Nanobody variants against a bacterial UDP-N-acetylglucosamine kinase

The surface this nanobody covers on bacterial UDP-N-acetylglucosamine kinase is made of two helical stretches and the loops beside them, with hydrophobic and charged side chains lying close together. Every structure and binding outcome here is a prediction, with no experimental measurement behind it.

Target sequence: MSDPVLHLLAGPNGAGKSTFNARVLSPVTHLPFVNADEIAHARWPGTESVHAYDASKVAAGLRAEFLSARSSFVTETVFSHESKVELVQSAVSAGYLVTLHVIAIPVETAVARVRNRVDQGGHSVPEAKIRERYDRLWPLLRSAIEMVDRAQVYDNSSARRPFRTIARFDRGHLLGQADWPTWLPSALCS

Starting nanobody, numbered sequentially rather than by an antibody scheme: EVQLVESGGGVVQPGRSLRLSCAASGFPILDRYMHWVRQAPGKGLEWIGNIDPALRINYNPSLKSLVTISRDDSTNTLYLQMNSLRAEDTAIYYCARMLGPSAGNLGNFTSWGKGTLVTVSS

In silico complex, binder last:
């Protein structure tokens, strides 16, 4: 049997990870999407932000079950904590073909998009927390690019050209030339 | 420590309805993909449907008009309601904890029960 596949969607709050799955991945992969935000919305409508930790624990349990069964799936994370590097290592160790999709936006875009979500009835994530996670995720993602089978980086800062490919990697090696936007942190671009 | 115990099987006449139960212990069924699967005599496993942690319910298209899946999270119990039963619905019915929707490999159960026999006979 062919190796199991993991598509891991990573990037700051507001980057468009769920939209990327719906528009780009799901139509071609038809894989289950382990998504803490969908769980939170279904189980705690109107109080999703209060239950974000609960939903993330359910999602983590599901990811562990997929890995144990060597079953293919899609999941997403901001990727701002070392436990997400451990998730990648666990999948690689279980024999998964791992594709990392990094969805990049400027930090001020992330803040603005989260603020709009709050204006539509969600609980706020403090702006300082958004900025802290933003600063932390890029070096961790650079480490993950070195560990996975394939990685692709997208610029989702423009509604006119959503999910524009800016870099591709094969087992940590950049393929061709990258089109790094000036706002993208240097920790990712080396 | 994970256990799934099916019940509610038996002999029923064609055209009747039957509700099967699956009592789960060792984990909250709300937090996992939960499935019904059946095996008719001399046949392979046939997926019936599932319910997932985001509360979505999916059915085998060939069975969709005949079955309803539900659950009671307070009793940690999954249900299968079957209507207008036919002789070809005679099977052992299993409750399973497995990954993903119906199109996947049915051999990738993470846990499943011993099954409950339904016989549809005149």
């Amino acid at each position: 049997m062919s190796d199991p596949v993991l598509h891991l969607l990573a990037g700051p709050n507001g980057a468009g990870k769920s939209t990327f799955n719906a528009r780009v991945l799901s139509p071609v992969t038809h894989l289950p999407f382990v998504n803490a935000d969908e769980i939170a919305h279904a189980r705690w409508p109107g109080t999703e932000s209060v239950h974000a930790y609960d939903a993330s624990k359910v999602a983590a349990g599901l990811r562990a079950e997929f890995l144990s069964a060597r079953s293919s799936f899609v999941t997403e994370t901001v990727f701002s904590h070392e436990s997400k590097v451990e998730l990648v290592q666990s999948a690689v160790s279980a024999g998964y073909l791992v594709t990392l999709h990094v969805i990049a936006i400027p930090v001020e875009t992330a803040v603005a998009r989260v603020r709009n979500r709050v204006d539509q009835g969600g609980h706020s994530v403090p702006e300082a927390k958004i900025r802290e996670r933003y600063d932390r995720l890029w070096p961790l993602l650079r480490s993950a690019i070195e560990m996975v089978d394939r990685a692709q980086v997208y610029d989702n800062s423009s509604a006119r050209r959503p999910f524009r490919t800016i870099a591709r990697f094969d087992r940590g090696h950049l393929l061709g030339q990258a089109d790094w936007p000036t706002w993208l942190p240097s920790a990712l671009c080396s | 420590e994970v256990q799934l115990v099916e019940s509610g099987g038996g002999v029923v006449q064609p055209g009747r309805s039957l509700r099967l139960s699956c009592a789960a212990s060792g984990f909250p069924i709300l937090d996992r993909y939960m499935h019904w699967v059946r095996q008719a005599p001399g046949k392979g496993l046939e997926w019936i449907g599932n319910i997932d942690p985001a509360l979505r319910i999916n059915y085998n298209p060939s069975l969709k008009s005949l079955v309803t899946i539900s659950r009671d999270d307070s009793t940690n119990t999954l249900y299968l309601q079957m209507n207008s039963l036919r002789a070809e619905d005679t099977a052992i019915y299993y409750c399973a904890r497995m990954l993903g929707p119906s199109a996947g490999n049915l051999g990738n159960f993470t846990s499943w029960g011993k099954g409950t026999l339904v016989t549809v006979s005149s």

At the start, the nanobody's D31 forms a salt bridge with target R43, its R56 with target E38, and both its R32 and R97 with target E65. Among the nonpolar contacts, binder Y33 rests on target L62 and F66, and binder P53 on target I39 and L62. Each design below is built from and compared with the best one so far, the working design, which begins as this sequence.

Design 1 combines L to Q at position 30, in CDR1, with P to Y at position 53, in CDR2. The predicted effect on binding is detrimental. Beforehand, L30 lies against target R43 and P53 against target I39 and L62. Afterward the nanobody cannot be placed reliably, so there are no trustworthy new contacts and no way to divide the blame between the mutations.

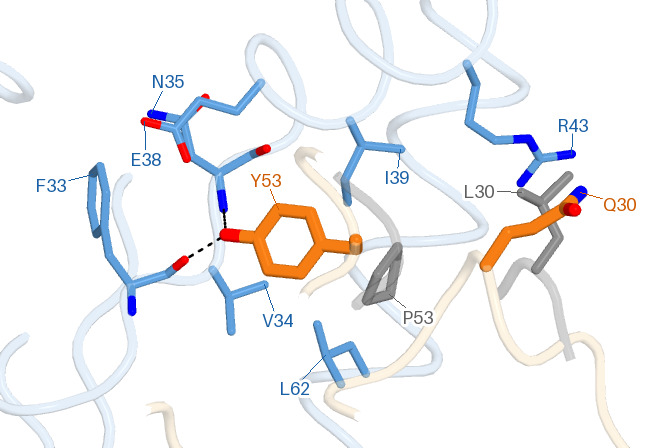
P to Y at position 53 and L to Q at position 30, with old side chains gray, new ones orange, and target residues including I39, R43 and L62 blue. The close-ups each come from a single predicted structure, whose polar contacts are dashed; a bond that most other predictions lack is treated as absent in the text.

Design 2 is P to M at position 53 alone. Swapped into the working design, it is predicted to impair binding severely. Proline's compact ring fits against target I39 and L62 while restraining the CDR2 backbone. Methionine is hydrophobic too, but long and flexible, and its binding geometry is uncertain. Being nonpolar is apparently not enough here.

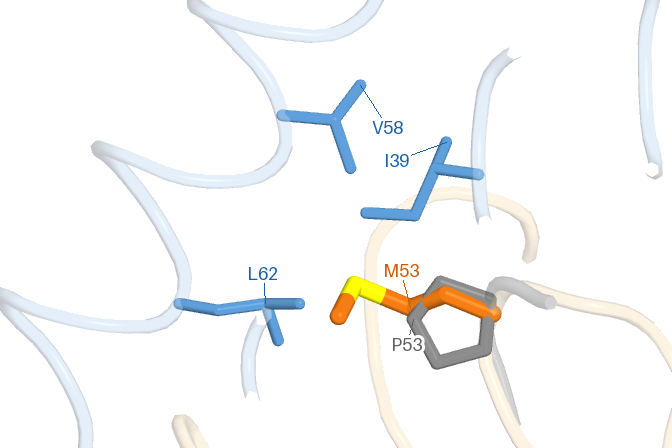
P to M at position 53, laid onto the earlier design's pose, with target I39, V58 and L62.

Design 3 changes R to V at position 32, in CDR1. Judged against the working design, it confers diminished predicted binding. Arginine pairs with the negative charge of target E65, which a short hydrocarbon side chain cannot do. No dependable model of the new complex emerges, but the missing salt bridge is the likely cost.

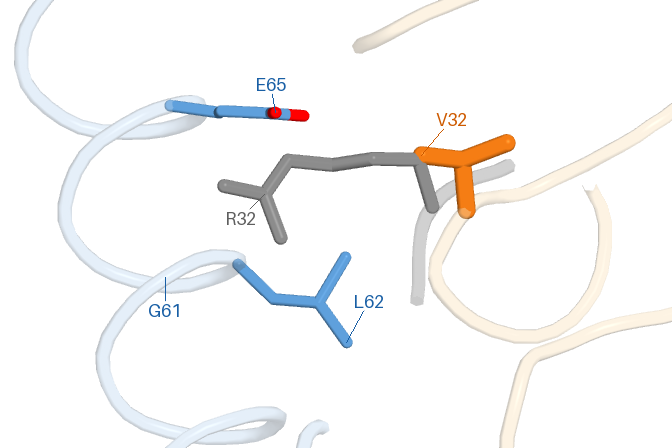
R to V at position 32, with target G61, L62 and E65.

Design 4, the variant with R to T at position 32, shows poorer predicted binding. Threonine is about valine's size and offers a hydroxyl, yet its placement is just as unsettled. A small polar group seems no substitute for arginine's reach and charge opposite target E65.

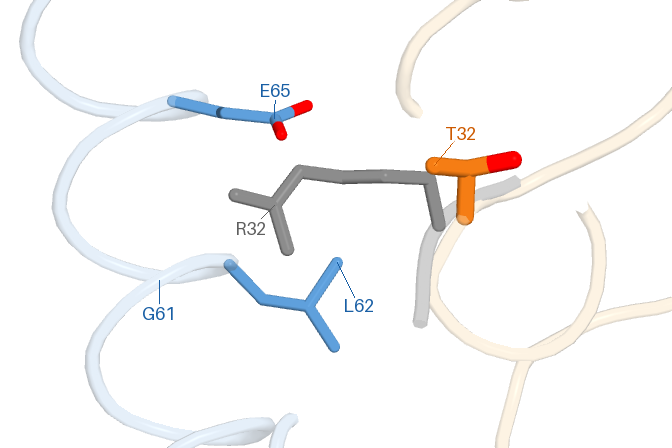
R to T at position 32, with target G61, L62 and E65.

Design 5 pairs D to M at position 31, in CDR1, with L to Q at position 55, in CDR2. The computed effect on binding is strongly detrimental. D31 normally bridges to target R43 and touches V58, while L55 covers target A42. One mutation removes a charge and the other makes a nonpolar contact polar. Either could matter, and the modelled complex is too uncertain to say which.

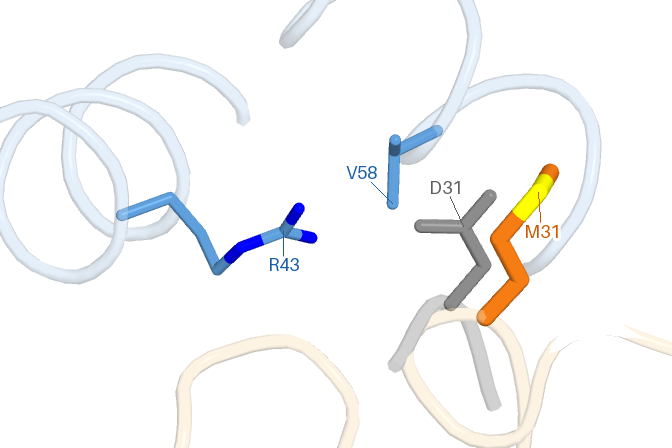
D to M at position 31, with target R43 and V58.

Design 6 makes L to P at position 99, in CDR3. Put into the working design, it is expected to boost binding greatly. Leucine contacts target E65 and F66, whereas proline keeps F66 and meets the target's loop residue S71. Its ring may suit this edge of the helix better, or hold CDR3 in a useful shape. This becomes the working design.

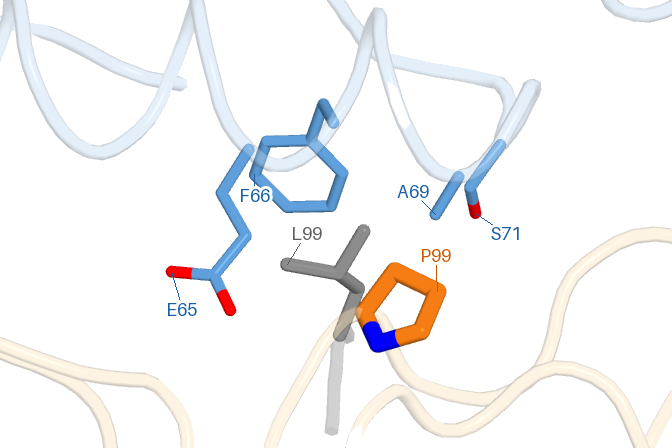
L to P at position 99, with target E65, F66, A69 and S71.

Design 7 repeats P to M at position 53, now with P99 present. Compared with the working design, it gives much weaker predicted binding. Proline's seat on target I39 and L62 again gives way to an unreliable pose, so the change in CDR3 does not make methionine acceptable in CDR2.

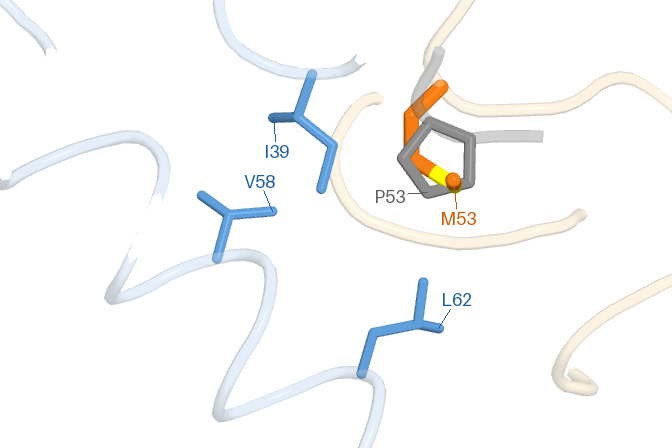
P to M at position 53, with target I39, V58 and L62.

Design 8, with L to A at position 30, shows better predicted binding. Like leucine, alanine touches target R43, and it adds a backbone hydrogen bond to that residue, although binder L55 loses a contact with R43. The smaller side chain may let the arginine approach the CDR1 backbone. A30 joins P99 in the working design.

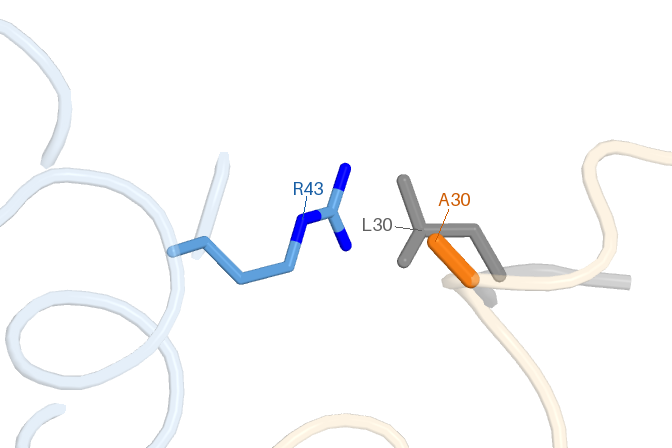
L to A at position 30, with target R43.

Design 9 changes R to F at position 56, in CDR2. The effect on modelled binding is highly unfavorable. In the working design, R56 forms a salt bridge with target E38 and a hydrogen bond to the backbone of target F33. A phenyl ring can supply neither, which may be why no convincing bound arrangement appears.

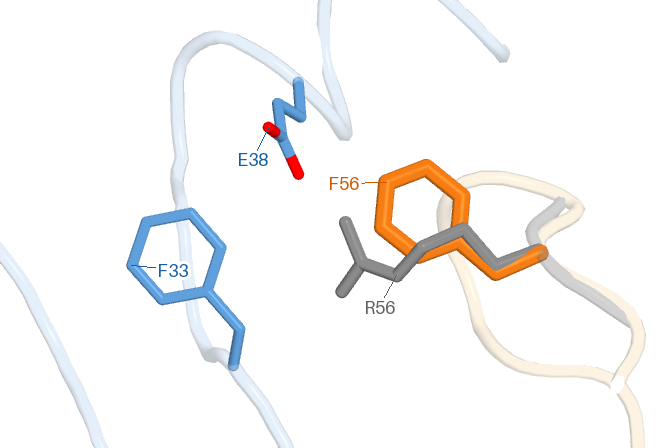
R to F at position 56, laid onto the earlier design's pose, with target F33 and E38.

Design 10 is R to E at position 56. Introduced into the working design, it impairs predicted binding. Glutamate holds no stable contact with the target, so the links to target F33 and E38 disappear, and binder A30 no longer rests against target R43. Like charges near E38 may also repel.

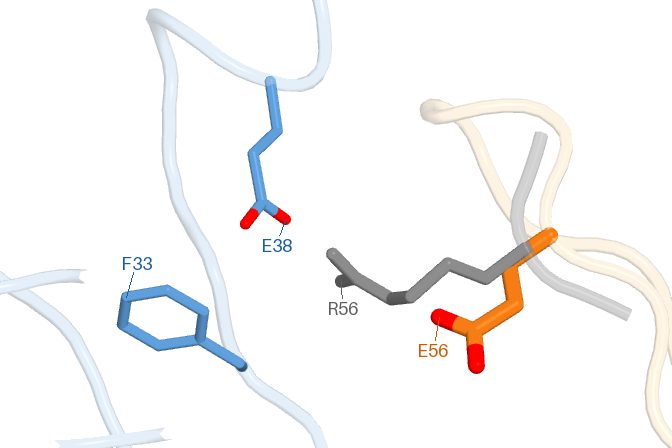
R to E at position 56, with target F33 and E38.

Design 11 combines P to L at position 53 with A to H at position 54. Set against the working design, the pair confers sharply reduced predicted binding. P53 had been nestled against target I39, V58 and L62, and A54 against target E38 and I39. Two larger side chains could crowd this close approach, but the new pose is doubtful and their effects cannot be separated.

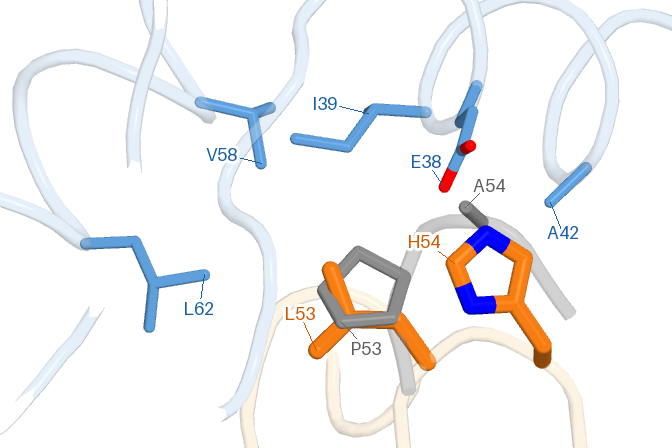
P to L at position 53 and A to H at position 54, with target E38, I39, A42, V58 and L62.

Design 12, carrying A to L at position 54 and R to F at position 56, shows poorer computed binding. Leucine keeps alanine's contacts with target E38 and I39 and adds A42, while F56 gives up arginine's polar bonds and finds no steady partner. Binder P99 and T110 gain contacts with target E65, but binder A30, R32 and Y33 lose packing against target R43, E65 and P32, respectively. The drop is milder than with F56 alone, so L54 may partly compensate, though it is untested alongside R56.

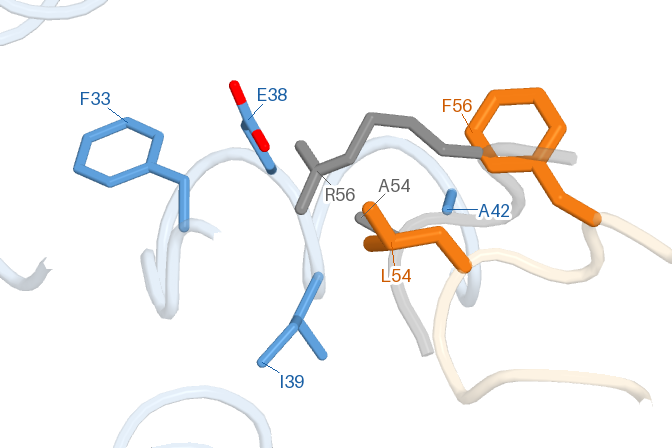
A to L at position 54 and R to F at position 56, with target F33, E38, I39 and A42.

Design 13 changes R to N at position 32. The predicted effect on binding is severely detrimental. Arginine both lies along target E65 and pairs with its charge, whereas asparagine only grazes target L62 and E65. Binder A30, Y33 and M98 also lose packing against target R43, P32 and L62, respectively. As with valine and threonine, the replacement seems to lack the necessary length and charge.

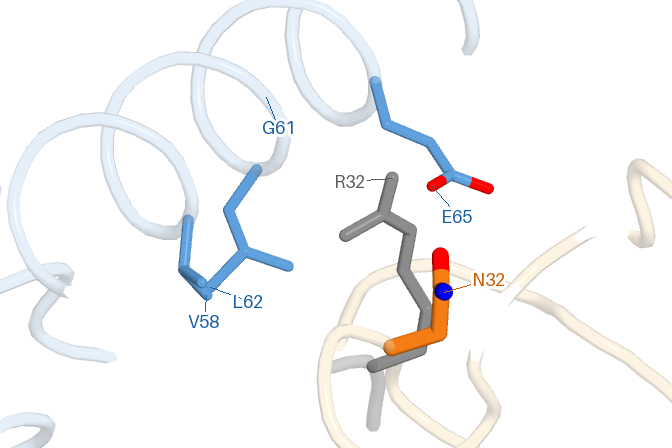
R to N at position 32, with target V58, G61, L62 and E65.

Design 14 makes P to V at position 53. Swapped into the working design, it is expected to weaken binding. Valine still reaches target I39 and L62 but misses V58, and neighboring binder A54 loses touch with target I39. Even a compact hydrophobic replacement falls short, suggesting that proline's ring shape or backbone restraint matters.

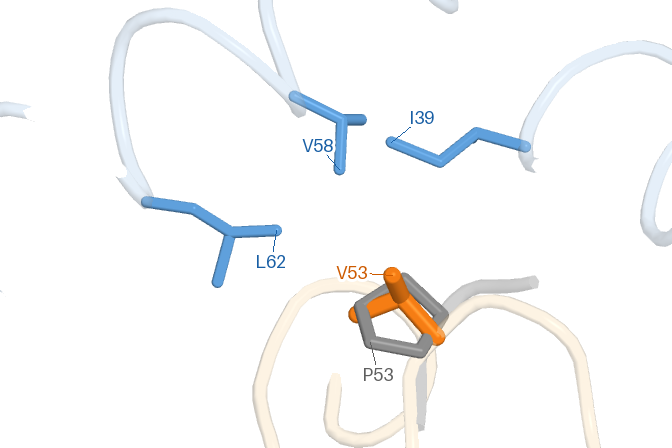
P to V at position 53, with target I39, V58 and L62.

Design 15 pairs L to W at position 55 with P to F at position 99. Relative to the working design, it confers far weaker predicted binding. L55 had covered target A42, and P99 had sat against target F66, A69 and S71. Large aromatic rings may fit poorly at one site or both, but no reliable complex is available to show it.

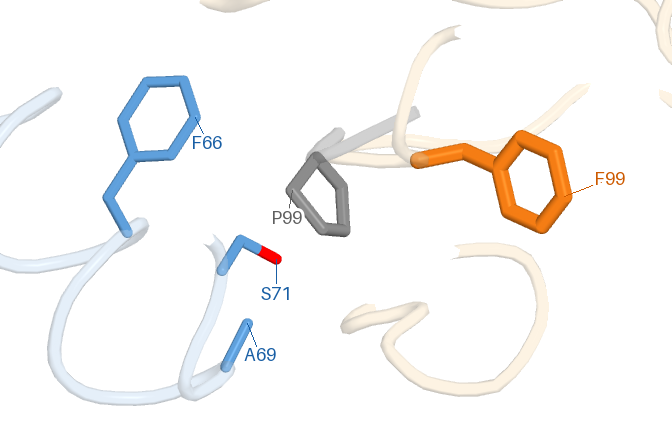
P to F at position 99, with target F66, A69 and S71.

Design 16, with M to G at position 98 and P to N at position 101, both in CDR3, shows better predicted binding. Methionine had rested on target L62 and F66, while glycine only brushes target E65. P101 has no lasting contact in the working design, while asparagine settles against target P32. Binder P99 gains target E65, and binder N108 forms a hydrogen bond to the backbone of target A69. In exchange, binder R32, P53 and A54 lose packing against target E65, V58 and I39, respectively. Both mutations loosen the backbone and may let CDR3 resettle, but neither can be credited alone. Both are kept.

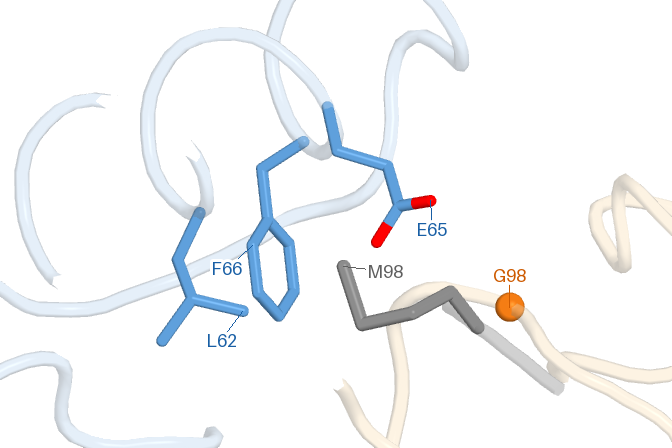
M to G at position 98, with target L62, E65 and F66.

Design 16 is the best overall, with predicted binding far better than the start. It carries L to A at position 30, M to G at position 98, L to P at position 99 and P to N at position 101.

Final sequence: EVQLVESGGGVVQPGRSLRLSCAASGFPIADRYMHWVRQAPGKGLEWIGNIDPALRINYNPSLKSLVTISRDDSTNTLYLQMNSLRAEDTAIYYCARGPGNSAGNLGNFTSWGKGTLVTVSS

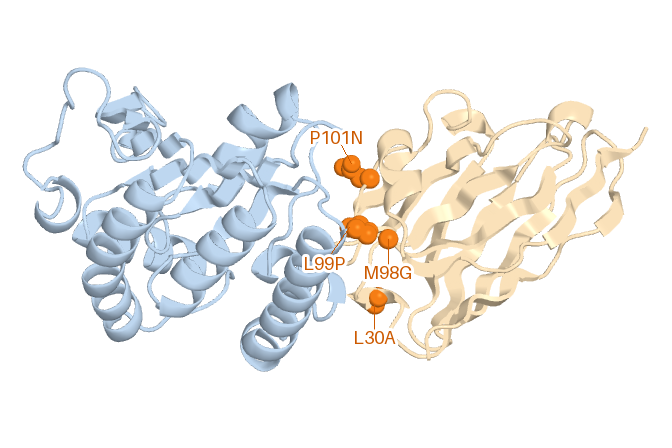
The whole final complex, with the target pale blue, the binder pale orange, and side chains that differ from the start as orange spheres.

For this target, the predictions favor a binder that matches the charges around a hydrophobic patch. They most clearly support arginine at binder positions 32 and 56, facing target E65 and E38, and proline at 53, against target I39 and L62. Binder D31 and R97 keep their salt bridges to target R43 and E65, Y33 covers target P32, L62 and F66, and A54 and L55 lie on target E38 and A42, though none of these five is tested alone.

The predictions also favor a small residue, alanine, at binder position 30 beside target R43, and proline at 99 against target F66 and S71, flanked by G98 and N101 as a pair. They argue against short neutral residues at 32, an aromatic or acidic residue at 56, and replacing P53 even with another hydrophobic residue. Added bulk at 55 and 99 together is best avoided too, as is removing the charge at 31 while making 55 polar.